Walking a nanobody across the surface of a Bartonella Killer protein

Target, the Killer protein from Bartonella (possibly one domain of it): MAIVSFKHKGLKLFFETGSHKGIQSAHAKKLANILVILDTISSPEQVTIKSYRLHALTGDLKGYWSMRVSANWRVTFRFIGTDIELVDYQDYH

Starting binder, a nanobody (VHH), numbered sequentially along the chain as shown: DVQLQASGGGSVQAGGSLRLSCVASQNLDDFFALGWYRQVPGSQRERVALIFDGKIYYAGSVEGRFTISRDNAKNSIYLQMNNLKPEDSAVYYCRAVDSTFYWGQGTQVTVSS

Predicted complex (target, then binder):
Amino acid sequence: MAIVSFKHKGLKLFFETGSHKGIQSAHAKKLANILVILDTISSPEQVTIKSYRLHALTGDLKGYWSMRVSANWRVTFRFIGTDIELVDYQDYH
Amino acid sequence: DVQLQASGGGSVQAGGSLRLSCVASQNLDDFFALGWYRQVPGSQRERVALIFDGKIYYAGSVEGRFTISRDNAKNSIYLQMNNLKPEDSAVYYCRAVDSTFYWGQGTQVTVSS
């Protein structure tokens, strides 16, 4: 029940140090909340806040989940057992 | 800027107890998450205990043995560690979260068999 790896280096730095270098400062509060959620859950059913729009991805990202940061920005991740891996932060226009 | 000062580490025999303390430079109610993490050399920091959204989360390996608590009057969070095992040996860090993440300085816990 923890984040074990990141794909996004700037998001990793934010989680580890609080540095906004590599993320949008306007997203910092939402990203901090998302990262704490990801560091505490063991399954997707534990995400109860509907505004994050948690959902499973398809196609090339089958097996990944997405949470909404803003209109165009998402955090994506995958479960490995009860842990979270490959956390990414990206623009989905 | 937020400062977190952790203390209470030390050496103890297996089965022993320790209590870690962390003093924040501001009111604990300013944070939506407060907790303890630990790190063994060569590994990333792992969550030990976290207070978040009115709930407390423990790592499975410490559940039933460790207790996180807080004292708002002293701006402090604590980790009571009972029935310590050699695998609990690590540097322990307190953490606070608002719109960003803060770490305390580490305190070493060493449990000998």
């Amino acid at each position: 029940m923890a984040i074990v790896s990141f794909k996004h280096k700037g998001l990793k730095l934010f989680f580890e140090t609080g540095s906004h270098k590599g993320i949008q400062s306007a997203h910092a509060k939402k990203l901090a909340n998302i990262l704490v959620i990801l560091d505490t859950i063991s399954s997707p059913e534990q995400v109860t806040i509907k505004s994050y729009r948690l959902h499973a991805l398809t196609g090339d990202l089958k097996g990944y989940w997405s949470m909404r940061v803003s209109a165009n920005w998402r955090v994506t991740f995958r479960f490995i057992g009860t842990d979270i891996e490959l956390v990414d932060y990206q623009d989905y226009h | 800027d937020v400062q977190l000062q952790a203390s209470g580490g030390g050496s103890v025999q297996a089965g022993g107890s320790l209590r870690l303390s962390c003093v924040a430079s501001q009111n604990l109610d300013d944070f939506f998450a407060l907790g303890w993490y630990r790190q063994v050399p060569g590994s990333q920091r792992e969550r030990v205990a976290l207070i978040f959204d009115g709930k407390i989360y423990y790592a499975g390996s410490v559940e039933g043995r460790f207790t996180i608590s807080r004292d708002n009057a002293k701006n402090s969070i604590y980790l009571q560690m009972n029935n310590l095992k050699p695998e609990d040996s690590a540097v322990y860090y307190c953490r606070a979260v608002d719109s960003t993440f803060y770490w305390g300085q580490g305190t070493q816990v060493t449990v000998s068999s």

The structures described here are modelled, and each outcome is a computed shift in binding, not one measured in the laboratory.

Trial 1 makes the substitution F52H in the binder's CDR2. Predicted affinity stays about level, so the starting design remains the running best. In that design, binder F52 packs against V36 and I37 of the target, two nonpolar residues on a helix. H52 keeps both of those contacts and adds a hydrogen bond to target N33, while the backbone of binder S99 picks up a hydrogen bond to target H20. On the other side of the ledger, binder F32 no longer packs against V36. Histidine is smaller and more polar than phenylalanine but still a flat ring, so it can plausibly serve both the polar N33 and its nonpolar neighbours, with gains and losses roughly cancelling.

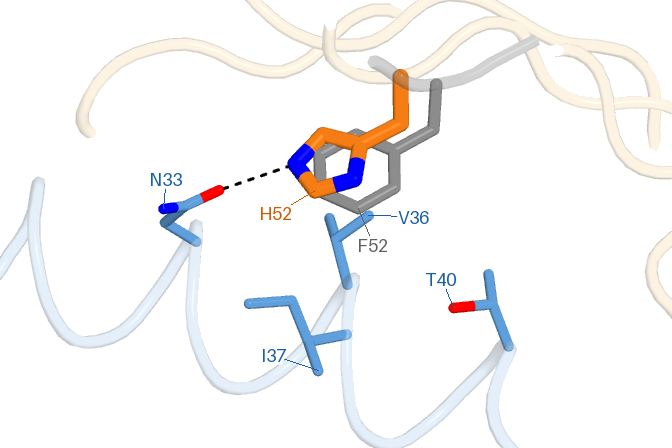
F52H beside target residues N33, V36, I37 and T40, with the old side chain in gray, the new one in orange and the target's residues in blue. Only one of the repeated predictions is pictured each time, with dashes for its possible hydrogen bonds; some don't hold up in repeat predictions, and the text doesn't count them.

Trial 2 combines A33L/F52Q/F101Y, touching all three CDR loops at once. The set is predicted to bind far worse, and the running best is unchanged. Before the change, binder A33 packs on target V36, F52 on V36 and I37, and F101 on a broad nonpolar patch made of F14, F15, A32, L35 and V36. With the three substitutions in place, the model no longer settles on a trustworthy placement for the binder, so there are no new contacts to interpret. The result belongs to the group, and nothing here shows which member does the harm.

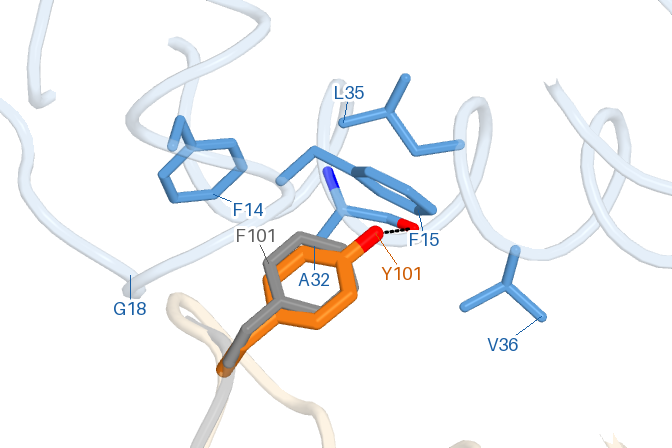
F101Y beside target residues F14, F15, G18, A32, L35 and V36.

Trial 3 is D98E, a single substitution in CDR3 that keeps the negative charge and lengthens the side chain. It is expected to hurt binding, by a plain margin, and is not carried forward. D98 only grazes target A32, and E98 does little more, brushing K29, A32 and N33. Elsewhere, binder R47 gains a salt bridge with target D39 and T100 gains packing on F14, but S99 gives up its packing on K29. Perhaps the longer side chain disturbs its neighbour S99, though the contacts alone do not settle why the loss should outweigh the gains.

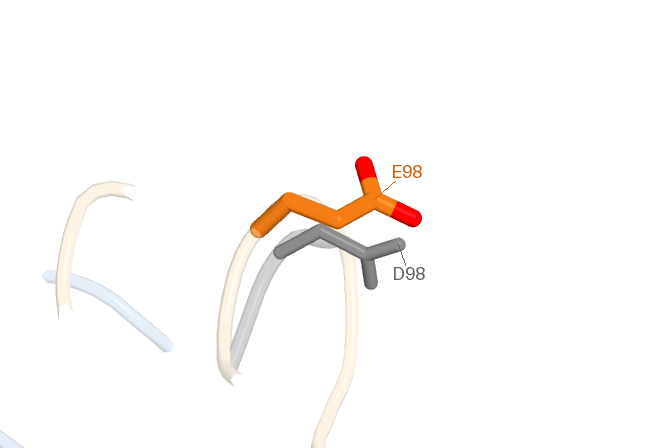
D98E in CDR3, where no target residue is close enough to be drawn.

Trial 4 brings together F32Y/L50D/F101L, in CDR1, CDR2 and CDR3 respectively. The combination is predicted to be severely damaging, and the running best stands. In that design, F32 packs on target A32, N33 and V36, L50 lightly touches V36 and T40, and F101 covers its five-residue patch. None of the three replacements ends up in a position the model can vouch for. Putting a charged aspartate near nonpolar V36 is a plausible burden, but the three changes came together and their shares cannot be separated.

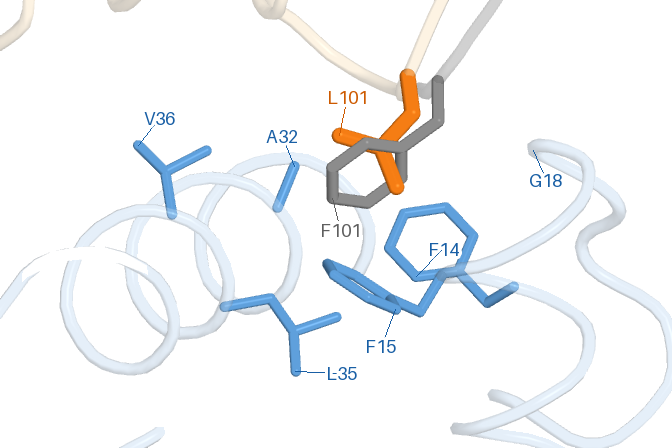
F101L beside target residues F14, F15, G18, A32, L35 and V36.

Trial 5 tests F32Y/R95E/T100N, one substitution in CDR1 and two in CDR3. Predicted affinity decreases sharply, so the running best is kept. Y32 forms a hydrogen bond to target N33 and still packs on it, but loses A32 and V36. R95, whose side chain had been hydrogen bonded to the backbone of target F15, gives way to a glutamate with no lasting contact. T100 had held the backbone of G18 in the same manner, whereas N100 merely skims F14, G18 and H20. Binder R47 gains a salt bridge with D39 and packing on D39 and T40, which evidently does not rescue the design. The two lost CDR3 hydrogen bonds may explain much of the drop, although the trial does not isolate them.

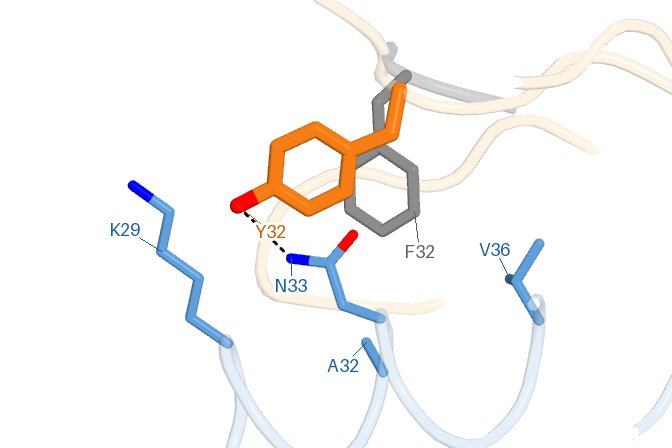
F32Y beside target residues K29, A32, N33 and V36.

Trial 6 is the single substitution F101P in CDR3. It is expected to reduce affinity by a large margin, and the running best does not move. F101 sits on target F14, F15, A32, L35 and V36, the widest set of contacts made by any one binder residue here. With P101 the model offers no dependable placement at all. Because nothing else changes, this loss can be assigned to position 101. The likely reason is that proline, smaller and not aromatic, cannot fill the space that phenylalanine fills against this nonpolar patch.

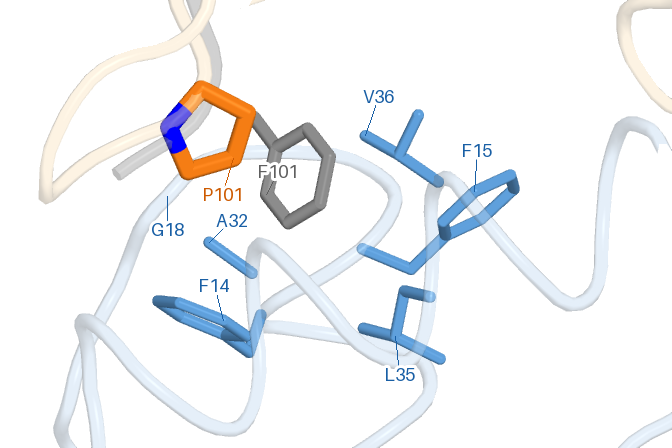
F101P beside target residues F14, F15, G18, A32, L35 and V36.

Trial 7 changes the residue next door, T100Y, also in CDR3. This too is predicted to bind far worse, and it is set aside. The small T100 uses its side chain to hydrogen bond with the backbone of target G18. Y100 loses that bond and packs on H20 instead. Tyrosine does carry a hydroxyl group, as threonine does, so the simplest inference is one of size: the bulky ring does not suit a spot where a small side chain had reached G18.

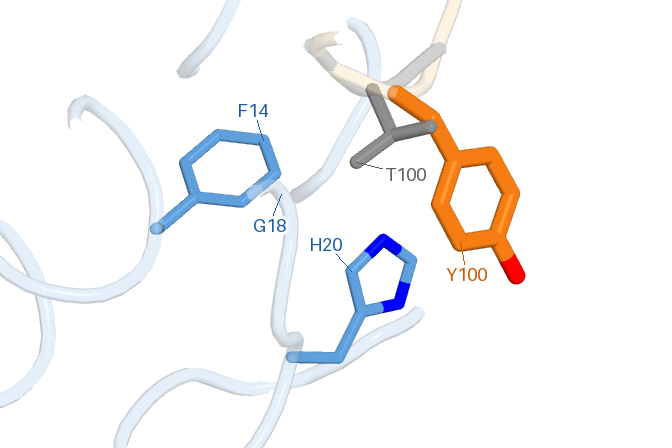
T100Y beside target residues F14, G18 and H20.

Trial 8 is S99G, again in CDR3. Predicted affinity falls a long way, and the running best is retained. S99 packs on target K29, while G99 makes only passing contact with F14, A28, K29 and A32. The effects spread beyond the site: F32 loses its packing on A32, and both A33 and F101 lose theirs on V36, with V97 gaining A32 in partial return. Glycine has no side chain to offer and makes a loop more flexible, which may be why a small change here is felt by several neighbours.

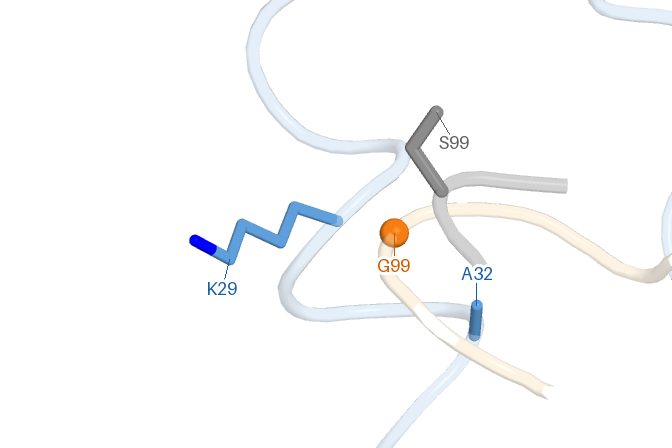
S99G beside target residues K29 and A32.

Trial 9 makes three substitutions, A33L/R95S/V97I, the first in CDR1 and the others in CDR3. Together they are predicted to be strongly damaging, so the running best carries on as it was. Beforehand, A33 and V97 both pack on target V36, and R95 holds the backbone of F15 through a hydrogen bond. Afterwards the model has no firm view of where any of the three sits. Two of the side chains grow and one shrinks, and crowding around V36 is a possible cause, but the trial cannot say which substitution matters most.

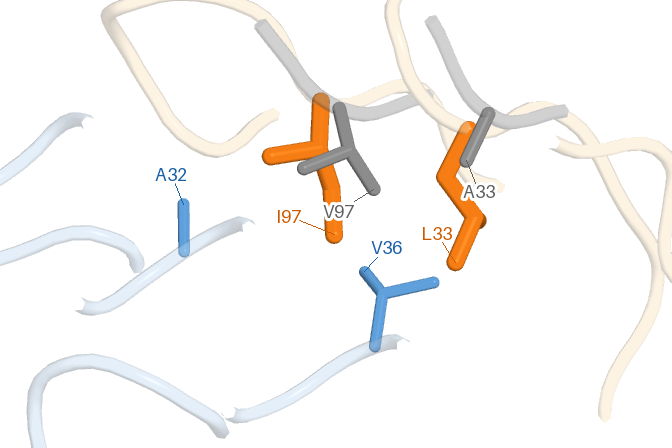
V97I and A33L, laid onto the earlier design's pose, beside target residues A32 and V36.

Trial 10 is F32N, a lone substitution in CDR1. It is predicted to be tolerated, with affinity about the same, and the running best is left in place. F32 packs on target A32, N33 and V36. N32 gives up that packing for a single hydrogen bond to N33, and F101 loses its contact with V36 as well. The contacts do not explain why so much lost packing costs so little; the prediction simply seems to place little weight on this aromatic ring.

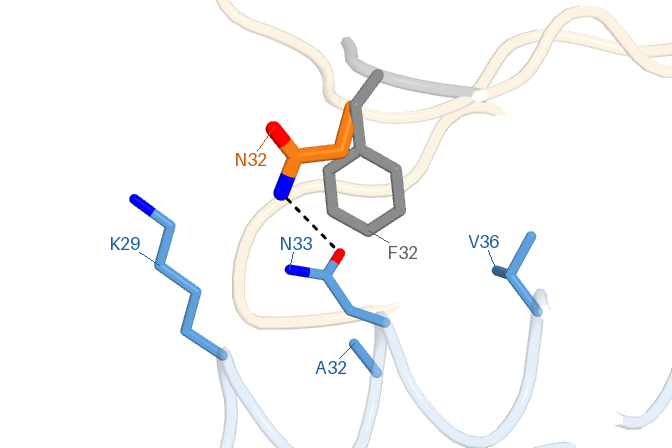
F32N beside target residues K29, A32, N33 and V36.

Trial 11 is T100S in CDR3. This one is expected to help, by a plain margin, and S100 is carried forward in a new running best. S100 keeps the side-chain hydrogen bond to the backbone of target G18, and the backbone of S99 gains one to H20. That second bond also appeared in trial 1 without any predicted benefit, so it is unlikely to be the whole story. Serine is threonine without a methyl group, and a reasonable inference is that this position favours the smallest side chain that still has a hydroxyl.

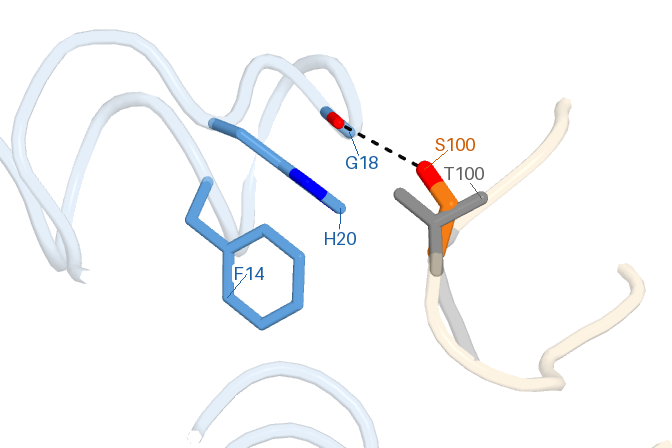
T100S beside target residues F14, G18 and H20.

Trial 12 returns to F52H, now alongside S100. Once more predicted affinity is essentially unchanged, and the running best keeps F52. H52 again forms a hydrogen bond to target N33 and packs on V36, but this time loses I37. The exchange resembles the one in trial 1, polar contact gained and nonpolar contact trimmed, and it comes out even in both backgrounds.

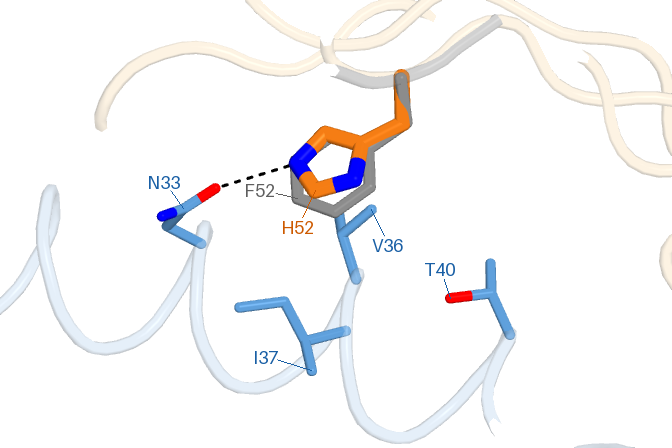
F52H, on the background with S100, beside target residues N33, V36, I37 and T40.

Trial 13 is F32V in CDR1. It is predicted to make little difference, so the running best does not change. F32 packs on target A32, N33 and V36, while the smaller V32 barely reaches N33. Unlike N32 in trial 10, valine forms no hydrogen bond that might compensate. The contacts therefore leave the result unexplained, but two quite different side chains now suggest that position 32 is not demanding.

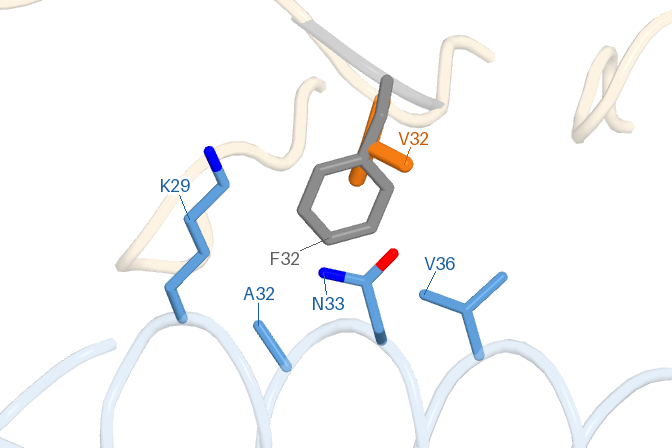
F32V beside target residues K29, A32, N33 and V36.

Trial 14 is S100N in CDR3. It is predicted to bind worse, plainly though not drastically, and S100 stays in the running best. The hydrogen bond from S100 to the backbone of target G18 disappears. N100 turns to H20 instead, hydrogen bonding with it and packing on it. One polar contact has replaced another, so polarity alone is not enough; asparagine is larger than serine, and its size probably counts against it here.

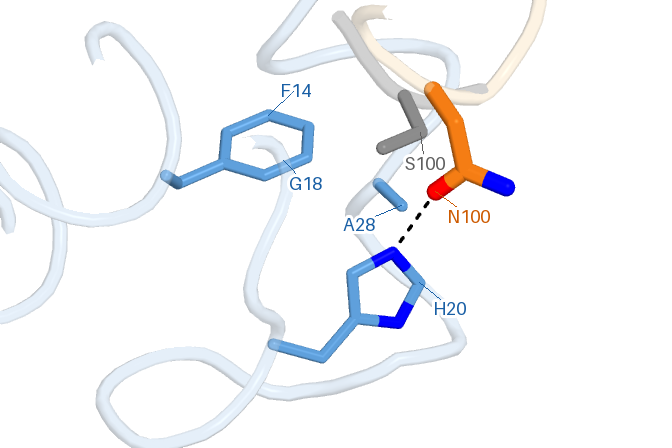
S100N beside target residues F14, G18, H20 and A28.

Trial 15 combines F52H/Y57H/D98N, two substitutions in CDR2 and one in CDR3. The set is expected to enhance affinity, by a plain margin, and all three are carried forward in the new running best. H52 makes its hydrogen bond to target N33 while keeping V36 and I37. H57 packs on T40, as Y57 did, and N98 lightly touches K29 and A32 where D98 touched only A32. F101 loses its packing on V36. Since F52H alone was neutral twice, the gain probably needs Y57H, D98N or the combination, but neither of those has been tried alone and the contacts do not single one out.

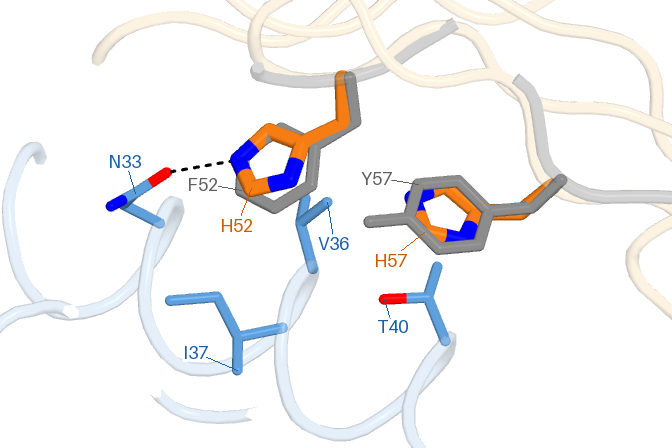
F52H and Y57H beside target residues N33, V36, I37 and T40.

Trial 16 is R95A in CDR3. It is expected to hurt, again plainly, so R95 remains. The arginine's hydrogen bond to the backbone of target F15 is lost, and A95 has no steady contact of its own. Some neighbours adjust: Y37 packs on D39, F101 regains V36, and W103 hydrogen bonds to the backbone of F15, while H52 loses I37. The likeliest reading is that alanine, short and nonpolar, cannot replace the arginine's polar reach, and that the adjustments do not make up for it.

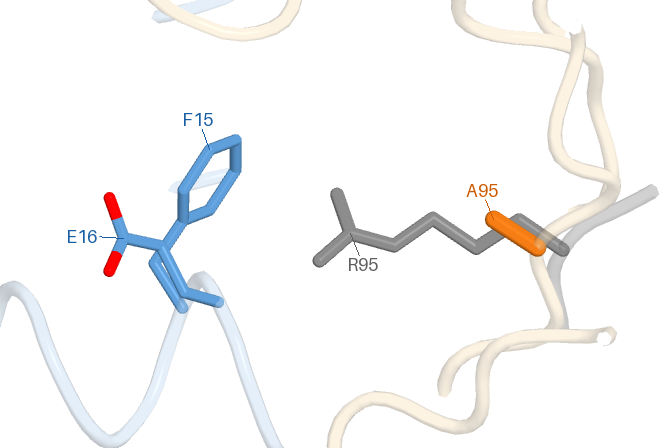
R95A beside target residues F15 and E16.

Trial 17 is V97T, also in CDR3. Predicted affinity increases, by a plain margin, and T97 joins the running best. Contact at the site itself actually thins: V97 packs on target V36, whereas T97 only grazes A32 and V36. Around it, R47 gains a salt bridge with D39 and F101 packs on V36 again, but Y37 loses its hydrogen bond to D39, H52 loses I37, and R95 loses its bond to the backbone of F15. With gains and losses so mixed, the contacts do not clearly account for the improvement.

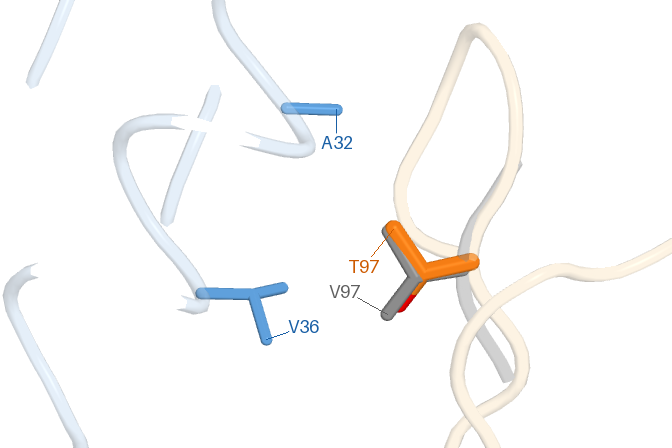
V97T beside target residues A32 and V36.

Trial 18 tests F32Y/S99H/F101Y, one substitution in CDR1 and two in CDR3. The group is predicted to bind far worse, and the running best is untouched. There, F32 packs on target K29, A32 and N33, S99 packs on K29 while its backbone hydrogen bonds to H20, and F101 covers F14, F15, A32, L35 and V36. After the changes, none of the three has a placement worth trusting. Tyrosine adds a polar group to a ring that faces a nonpolar patch, which could contribute at position 101, but the trial does not separate it from the larger side chain at 99.

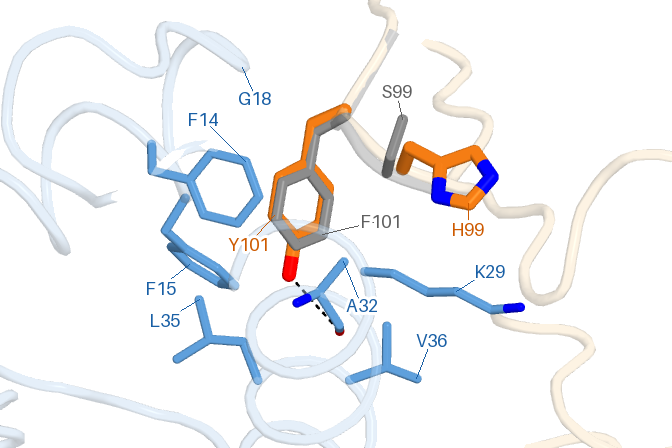
F101Y and S99H beside target residues F14, F15, G18, K29, A32, L35 and V36.

Trial 19 combines L50R/N98T/F101V, the first in CDR2 and the others in CDR3. It is predicted to be heavily damaging, and the running best holds. L50 had lightly touched target V36 and T40, N98 had brushed K29 and A32, and F101 had filled its usual patch. The modelled binder again lacks a reliable position. Valine is much smaller than phenylalanine and not aromatic, which may matter, but the new positive charge at 50 could matter too.

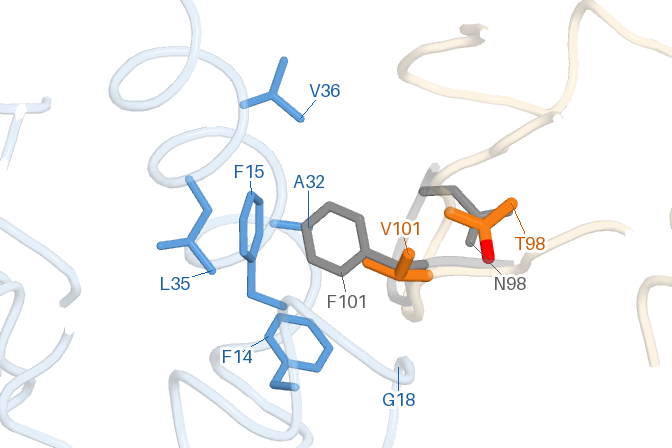
F101V and N98T, laid onto the earlier design's pose, beside target residues F14, F15, G18, A32, L35 and V36.

The overall best is therefore the design that emerged from trial 17. It differs from the start by F52H, Y57H, V97T, D98N and T100S, and is predicted to bind far better than the starting design.

Final design: DVQLQASGGGSVQAGGSLRLSCVASQNLDDFFALGWYRQVPGSQRERVALIHDGKIHYAGSVEGRFTISRDNAKNSIYLQMNNLKPEDSAVYYCRATNSSFYWGQGTQVTVSS

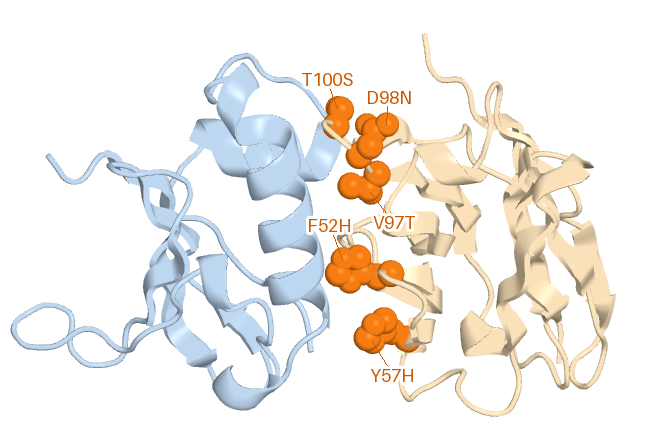
The whole final complex, with the target in pale blue, the binder in pale orange and the side chains that differ from the start as orange spheres.

Taken together, the predictions favor a binder that places one large aromatic side chain on the target's nonpolar patch of F14, F15, A32, L35 and V36. F101 does this, and proline there is costly by itself; tyrosine, leucine and valine appear only in failing combinations, so the case against them is suggestive. Beside it, position 100 wants a small side chain with a hydroxyl that can reach the backbone of G18: serine is favored over threonine, while asparagine and tyrosine are disfavored. Position 99 needs at least the small side chain of serine near K29, since glycine is predicted to be very damaging; histidine there remains unresolved.

Position 95 is better served by arginine than alanine, even though its bond to F15 is absent from the final model. Threonine is favored over valine at 97. At 98, glutamate is worse than aspartate, and asparagine belongs to a helpful set without having been tested alone. Histidine at 52 can pair a hydrogen bond to N33 with packing on V36, but is neutral alone, and histidine at 57 shares the uncertainty of asparagine at 98. Position 32 is forgiving, accepting asparagine or valine with little change. Framework residues R47 and W103, never altered here, are modelled holding D39 and the backbones of M1, D39 and E16, which makes them sensible to keep. What the predictions advise against most clearly is losing the aromatic ring at 101 to proline, removing the side chain at 99, or crowding position 100.